# Side-chain swaps in a minibinder against ShcF

The target was the type III chaperone protein ShcF from *Pseudomonas*.

Target sequence: MKTNFDRWVDALIARYKLPTPAGKQFEDEVYRFMVNDDIPVKIYGERDGCIYLHSTLGAYQDKYEGFSRELLQANDFSLKKPCLILGLDNQYNLILHARLLPADIEGAQGIASFEHFIDSSSAIKNHFNLK

Starting binder sequence: RKLALKYVVRFRAKDDEHYEEIQSIIDRLDDAYDANDIEEFIDVALELAEEQADLLGFVGAVAEFDEENGIVSVYLEDEDGNLYAIVNAPFDLN

Co-folded model of the target and the binder:
Amino acid sequence: MKTNFDRWVDALIARYKLPTPAGKQFEDEVYRFMVNDDIPVKIYGERDGCIYLHSTLGAYQDKYEGFSRELLQANDFSLKKPCLILGLDNQYNLILHARLLPADIEGAQGIASFEHFIDSSSAIKNHFNLK
Amino acid sequence: RKLALKYVVRFRAKDDEHYEEIQSIIDRLDDAYDANDIEEFIDVALELAEEQADLLGFVGAVAEFDEENGIVSVYLEDEDGNLYAIVNAPFDLN
Repeated sequence: MKTNFDRWVDALIARYKLPTPAGKQFEDEVYRFMVNDDIPVKIYGERDGCIYLHSTLGAYQDKYEGFSRELLQANDFSLKKPCLILGLDNQYNLILHARLLPADIEGAQGIASFEHFIDSSSAIKNHFNLK
Repeated sequence: RKLALKYVVRFRAKDDEHYEEIQSIIDRLDDAYDANDIEEFIDVALELAEEQADLLGFVGAVAEFDEENGIVSVYLEDEDGNLYAIVNAPFDLN
């Protein structure tokens, strides 16, 4: 039986006209997409009732005065959903990630959540001039 | 506003080191895809699929190329003959 996660991924694949395979699902699987030639997105299957989005935005370098301060400000407290987190991995890549609840991936909301993540990734890459 | 997705890869990793190894394979998939090198893409996708088959306990991997539509599909196969798609990539044949 397909889970909400499976239905969501199928809907994304269909919406963007990627080949949709008939196939069984793994547990803890990761889906990886490349969006607009420059936004690698990973979708992590349900873990502890949550779904995760992750994107690597580009290498961190101290590009200008106040750069690190702006990164910290990007993680300011917010009640907006989904909560997007800009961080730095242990390879010094800037990343964007989000934790989604099952309701966030249902129906039209699911498409909107994915597209918001992509739009935010793009906006951050542009704002910080990453690439 | 239109988003363009190139292709999809589905995988499992057992730890962070393994994720890095898979990412290296995905980088090679990206290179082959951007070069429109279908043969190389299939070779790399099968390398990933055979590694994933070993990890997940599948009996093998199968690649199909739909020349009419330009679609590469790579699957893991279980002992019952069920297919689990792990790479689906449309190529521009023009």

All structures and effects described here were predicted by computation, and none was measured.

## Step 1: L3E

Our calculations indicated that L3E was neutral toward complex formation, so the starting design remained the current lead. In the binder's N-terminal loop, leucine had rested against target Y16, V35 and I118. Glutamate retained Y16 and V35, suggesting that the I118 contact was dispensable.

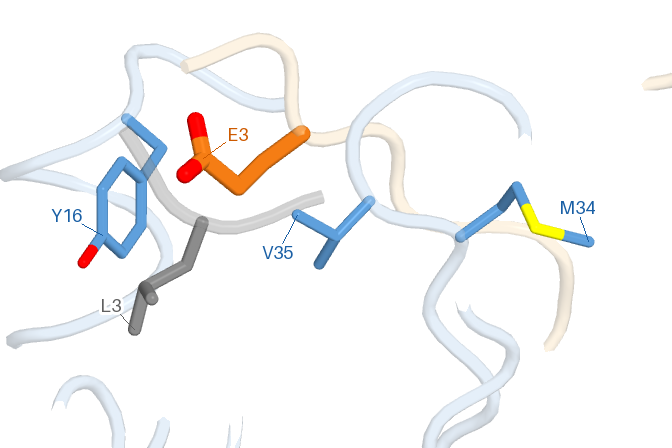
L3E near target Y16, M34 and V35, with the old binder laid onto the new pose (old side chain gray, new orange, target residues blue). These views use one predicted model apiece and draw its polar contacts as dashes; only those that persist from model to model count as bonds in the text.

## Step 2: K6P, V8S and N88R

The K6P/V8S/N88R mutant was expected to bind less avidly than the current lead. It could not be placed reliably, leaving its contacts unknown. Binder K6 had formed a backbone hydrogen bond with target M34 and a salt bridge with D37, while binder V8 had touched target Y31 and F33, and binder N88 target P21. Proline lacks an amide hydrogen and may have disrupted strand pairing, although no swap was isolated.

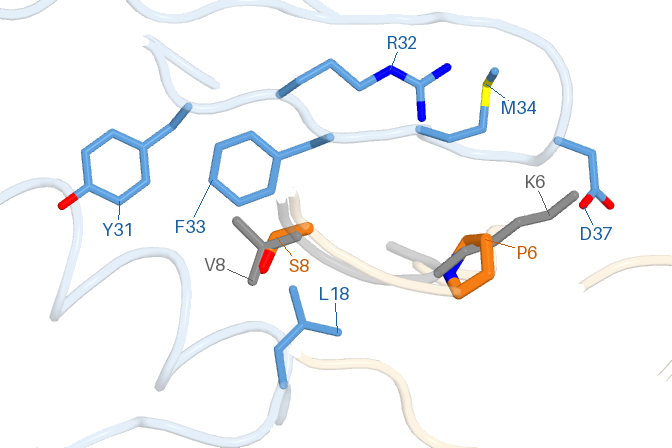
K6P and V8S laid onto the earlier pose, near target Y31, F33, M34 and D37.

## Step 3: A4N, L83Y and Y84W

By the model's reckoning, the A4N/L83Y/Y84W variant was about as good a binder as the current lead. Binder position 4 still held target N36 through its backbone, which plausibly explained its tolerance. In the fourth strand, position 83 remained peripheral, and tryptophan at 84 preserved tyrosine's packing against target K24 and F26.

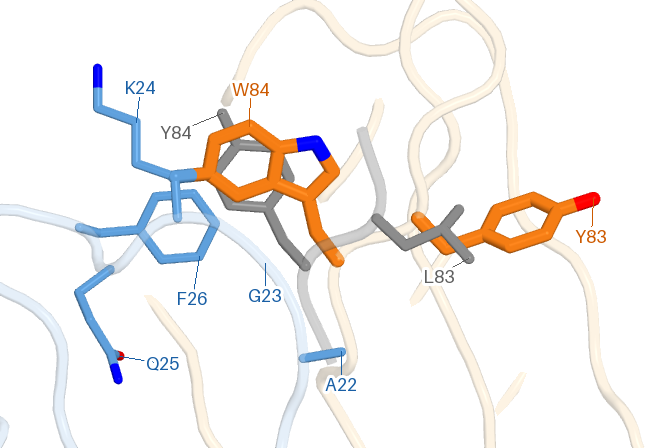
Y84W and L83Y beside target A22 through F26.

## Step 4: L5M

Calculations indicated that L5M made little difference to complex formation. In the binder loop, methionine occupied leucine's hydrophobic patch of target Y16, L18, F33 and V35. It also reached target F114, without evident benefit.

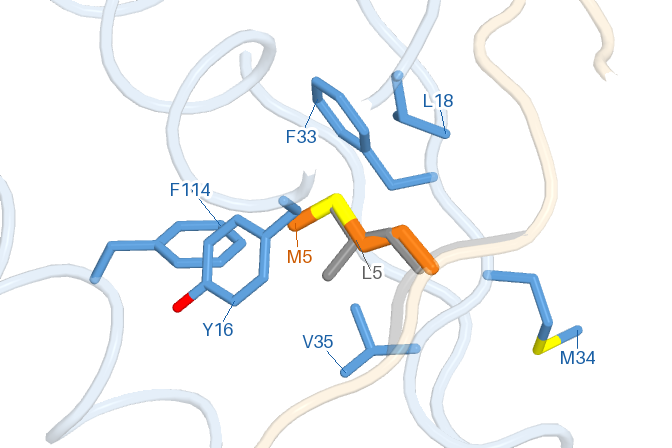
L5M among target Y16, L18, F33, V35 and F114.

## Step 5: L3R and R12Y

The L3R/R12Y mutant was predicted to bind much as the current lead did. Binder R3 gained salt bridges with target E115 and D119 but left V35 and approached the like-charged R15, effects that may have cancelled. Binder Y12 settled against target D28, which arginine had only grazed.

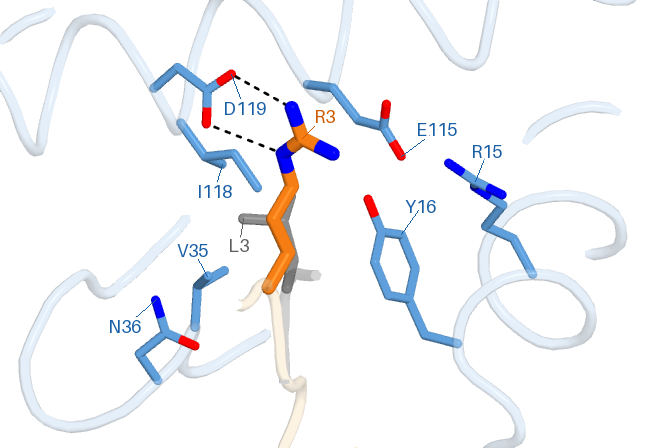
L3R near target R15, Y16, E115 and D119.

## Step 6: N82Q

In the model, the N82Q variant was on a par with the current lead. The longer amide in the fourth strand kept its packing against target K24 and added a hydrogen bond to it, while binder L76 lost contact with target F26.

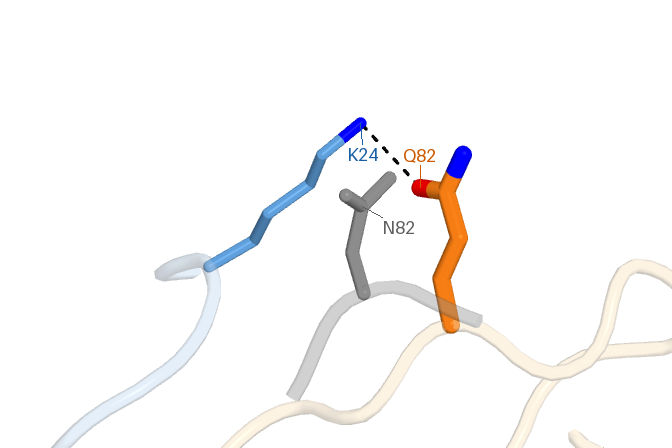
N82Q beside target K24.

## Step 7: K2R and L3R

Our calculations indicated that K2R with L3R was neutral toward complex formation. Either residue at binder position 2 only brushed target N36. Binder R3 again paired with target E115 and D119 close to R15, while binder R1 lost its own bridge to target D119.

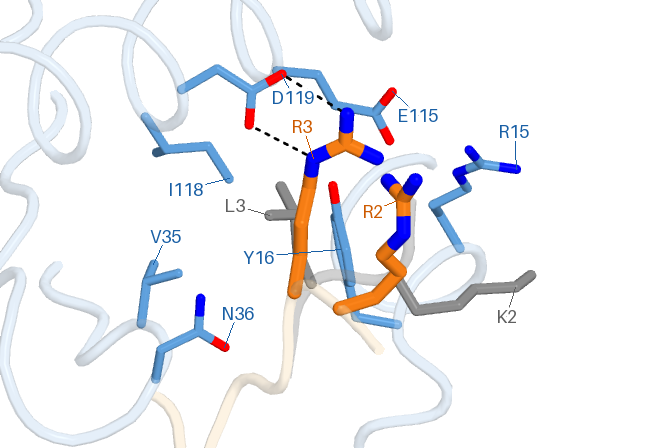
L3R and K2R near target R15, N36, E115 and D119.

## Step 8: R1S

The R1S mutant was expected to bind about as avidly as the current lead. Serine gave up the salt bridge with target D119 and found no lasting partner. An ion pair at a chain end probably contributed little.

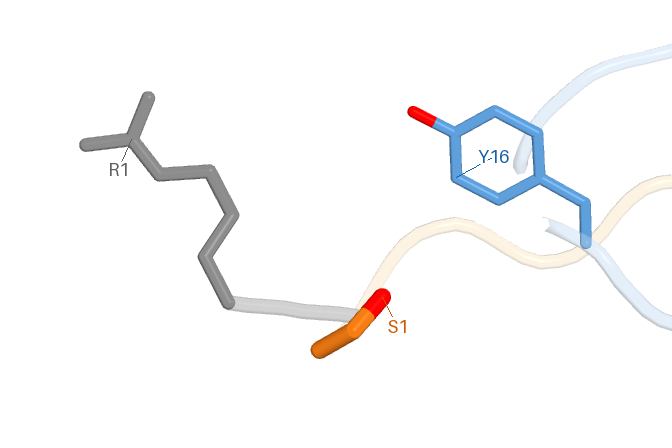
R1S with target Y16, the old binder laid onto the new pose.

## Step 9: L3Q, L5V and F11H

By the model's reckoning, the L3Q/L5V/F11H variant was a far weaker binder than the current lead. No dependable binding arrangement emerged. Binder L3 and L5 had covered the patch around target Y16 and V35, and binder F11 had lain against target V30. Smaller or more polar replacements may have eroded this packing.

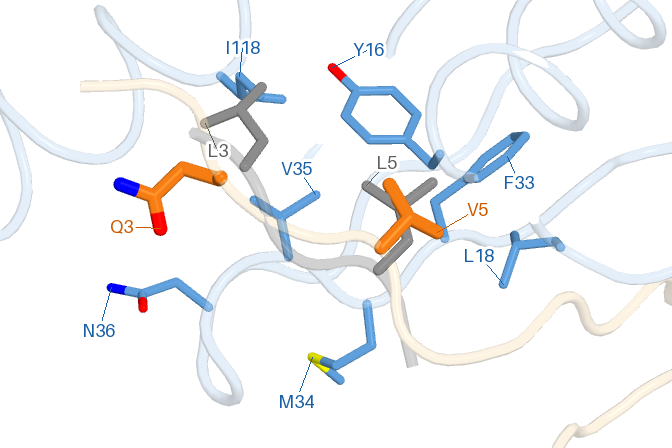
L3Q and L5V with target Y16, L18, F33 and V35.

## Step 10: L3N, Y7S and A85S

Calculations indicated that L3N, Y7S and A85S together strongly favored complex formation, and this variant became the current lead. Binder N3 kept leucine's packing partners while adding hydrogen bonds to target N36 and E115. In the first strand, where tyrosine had made little contact, S7 hydrogen-bonded to target R32 and paired with the M34 backbone, perhaps because a small residue let the strands close up. Binder S85 stayed against target P21. The gain could not be assigned to any single swap.

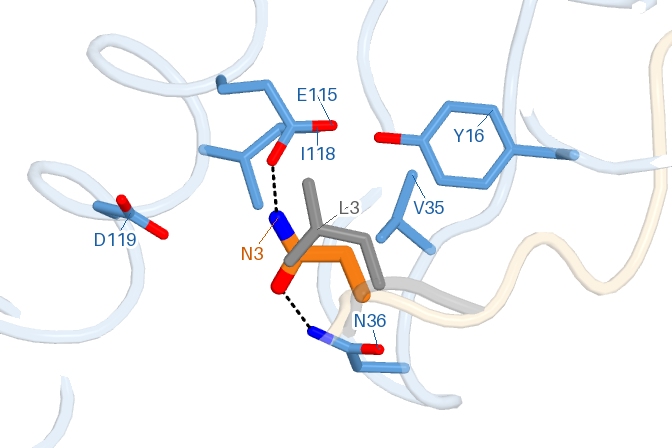
L3N among target Y16, V35, N36, E115 and I118.

## Step 11: S7V, F11W and Q23E

The S7V/F11W/Q23E mutant was predicted to bind far less avidly than the current lead. Binder V7 lost serine's hydrogen bonds to target R32 and M34. Binder W11 extended beyond target V30 to R32 and K42, and binder E23 replaced a hydrogen bond to target K42 with a salt bridge. Lost strand pairing or the bulkier ring may have outweighed these additions.

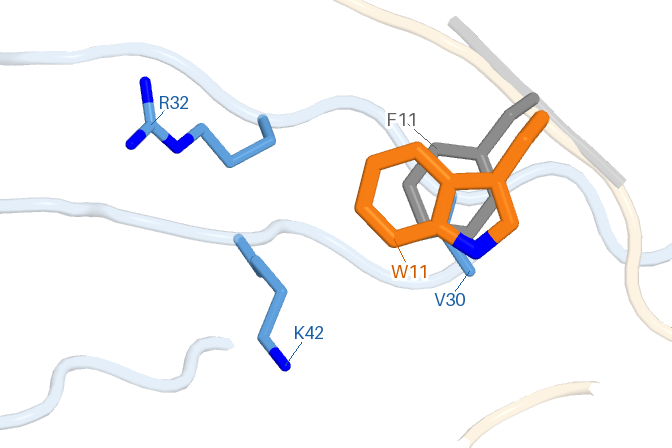
F11W near target V30, R32 and K42.

## Step 12: L5Y, V9S and D30W

In the model, the L5Y/V9S/D30W variant was a much weaker binder than the current lead. Its placement was too uncertain to reveal contacts. Tyrosine may have crowded leucine's site at target Y16, L18 and F33. Serine is less suited to a strand than the valine that had paired with target R32, and tryptophan could not reproduce aspartate's salt bridge to that arginine.

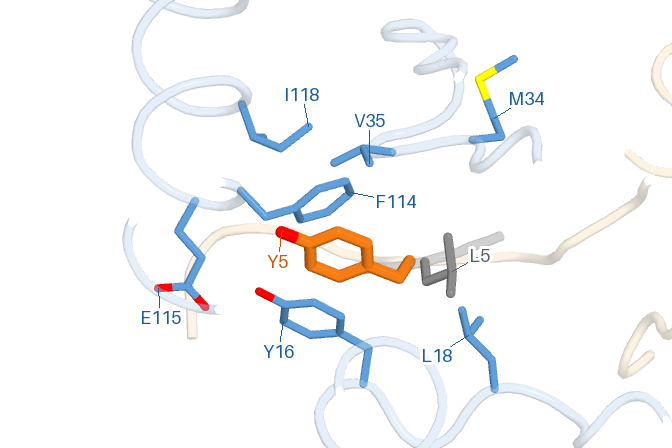
L5Y with target Y16, L18, V35 and F114.

## Step 13: V8Y, F11L and I26M

Our calculations indicated that V8Y, F11L and I26M together disfavored complex formation. Binder Y8 spread beyond target I13 and F33 to L18 and P21, binder L11 retained target V30, and binder M26 reached target R32. However, binder S7 lost its bond to R32, and binder K6 its packing on target M34, so the added bulk may have disturbed the strand.

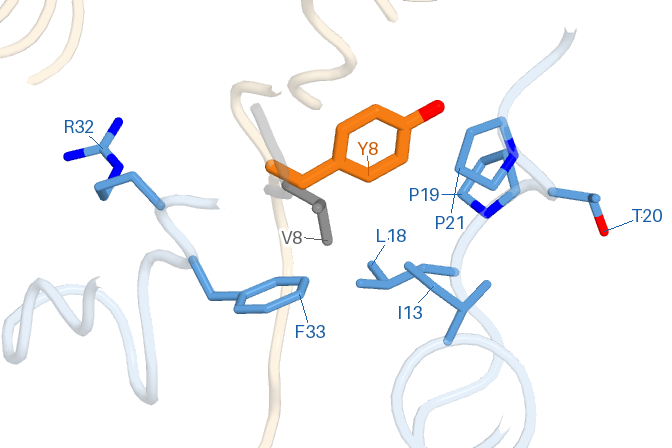
V8Y among target I13, L18, P21 and F33.

## Step 14: Q23E and L83K

The Q23E/L83K mutant was expected to bind more avidly than the current lead, and both swaps were carried forward. In the first helix, glutamate turned a hydrogen bond with target K42 into a salt bridge, whereas binder K83, like leucine, scarcely met target A22 and G23. Binder R12 also gained a bridge to target D28. Charge pairing was a plausible cause, but Q23E was never tested alone and had not rescued step 11.

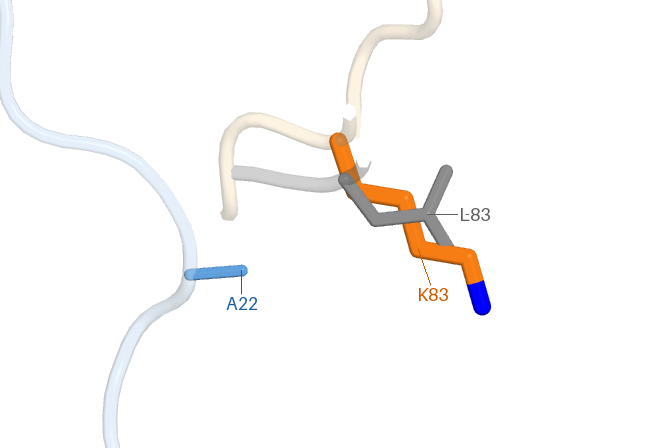
L83K near target A22.

## Step 15: K6G, E23Y and N88W

By the model's reckoning, the K6G/E23Y/N88W variant was a far weaker binder than the current lead. The binder shifted, its G6 pairing with target R32 instead of M34 and its A4 with target M34 instead of N36. Flexible glycine may have allowed this slip in register. Binder Y23 traded the target K42 bridge for packing on Y44, and binder W88 extended from target P19 to P21 and A22.

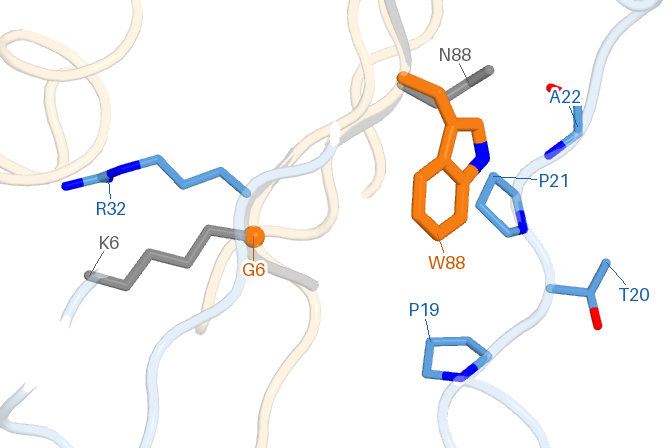
N88W and K6G near target P19, P21, A22 and R32, the old binder laid onto the new pose.

## Step 16: N3Y and Y19W

Calculations indicated that N3Y with Y19W strongly disfavored complex formation. Binder Y3 kept a hydrogen bond to target D119 but lost the one to E115 and the V35 contact. In the first helix, W19 lay against target V30 and Y44 without tyrosine's hydrogen bonds to K42 and Y44. Larger rings apparently did not compensate for these polar contacts.

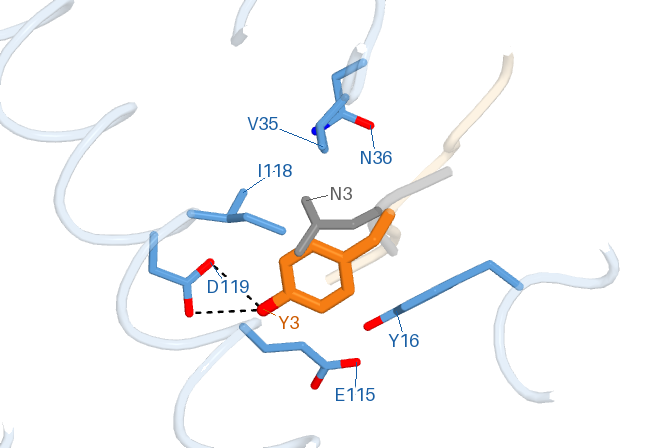
N3Y near target Y16, E115, I118 and D119.

## Step 17: V9I

The V9I mutant was predicted to bind more avidly than the current lead and replaced it. Isoleucine preserved the backbone hydrogen bond with target R32 and added packing against that residue. Its extra carbon probably improved the fit while retaining the β-branching that suits a strand. Elsewhere, binder L5 gained target I13 and binder N3 lost target I118.

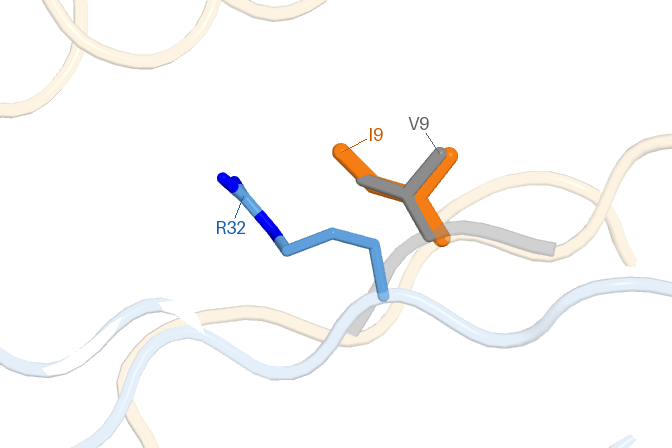
V9I beside target R32.

## Step 18: F58Y, I71V and N88Y

In the model, the F58Y/I71V/N88Y variant roughly matched the current lead and was not retained. Neither ring at binder loop position 58 engaged the target steadily. The shorter binder V71 withdrew from target P19, while binder Y88 kept target P19 and added L18, possibly an even exchange.

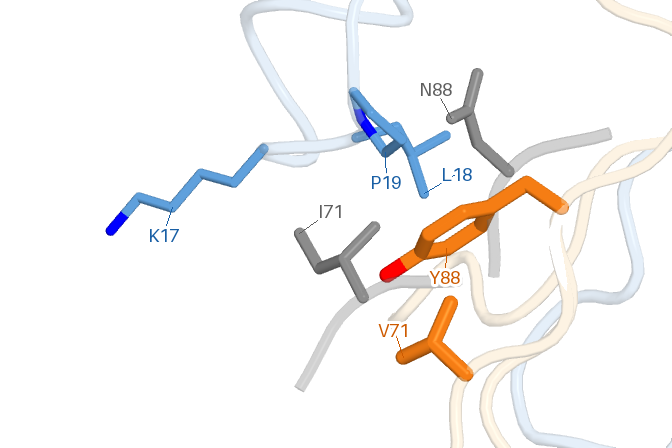
N88Y and I71V near target K17, L18 and P19.

## Step 19: S7A

Our calculations indicated that S7A strongly disfavored complex formation. Alanine lost the backbone hydrogen bond with target M34, and neighboring binder K6 no longer packed there. Small size alone therefore seemed insufficient. Serine's hydroxyl may have helped position the strand, although it made no direct hydrogen bond to the target in the current lead.

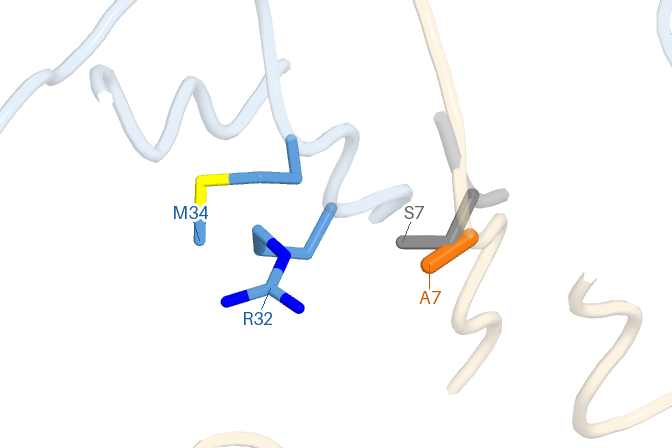
S7A beside target R32 and M34.

## The design carrying L3N, Y7S, V9I, Q23E, L83K and A85S

The best design arose in step 17 and was predicted to bind far better than the start, with a confidently modelled interface.

Final binder sequence: RKNALKSVIRFRAKDDEHYEEIESIIDRLDDAYDANDIEEFIDVALELAEEQADLLGFVGAVAEFDEENGIVSVYLEDEDGNKYSIVNAPFDLN

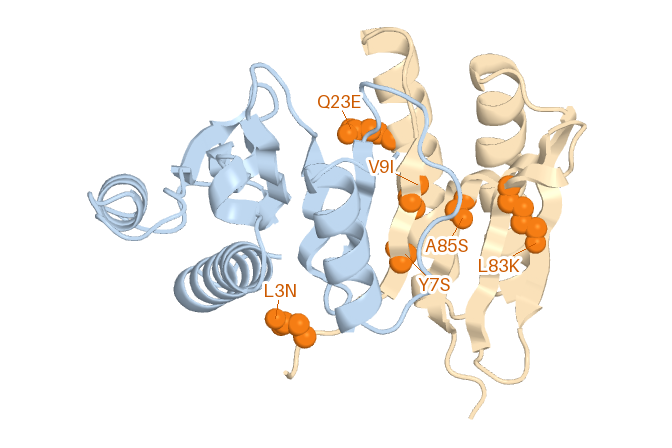
The final complex, with the target pale blue, the binder pale orange and side chains differing from the start as orange spheres.

The predictions favored a binder whose residues 4 to 11 paired through the backbone with target V30 to N36. Along and beside this stretch, they favored serine at 7, isoleucine at 9 and, as part of a combined swap, asparagine at 3. Binder L5 and V8 supplied hydrophobic packing around target I13 and F33, and binder F11 covered target V30. On the first helix, the favored design offered acidic E23 and D30 to target K42 and R32, and a hydrogen-bonding Y19 to target K42 and Y44.

Swaps at binder positions 1, 2 and 82 changed little. The predictions argued against replacing S7 and, less directly because the swaps came in groups, against proline or glycine at 6, polar residues at 8, 9 or 11, and larger aromatics at 3, 5, 8, 11 or 19. They favored preserving strand pairing over simply adding contacts.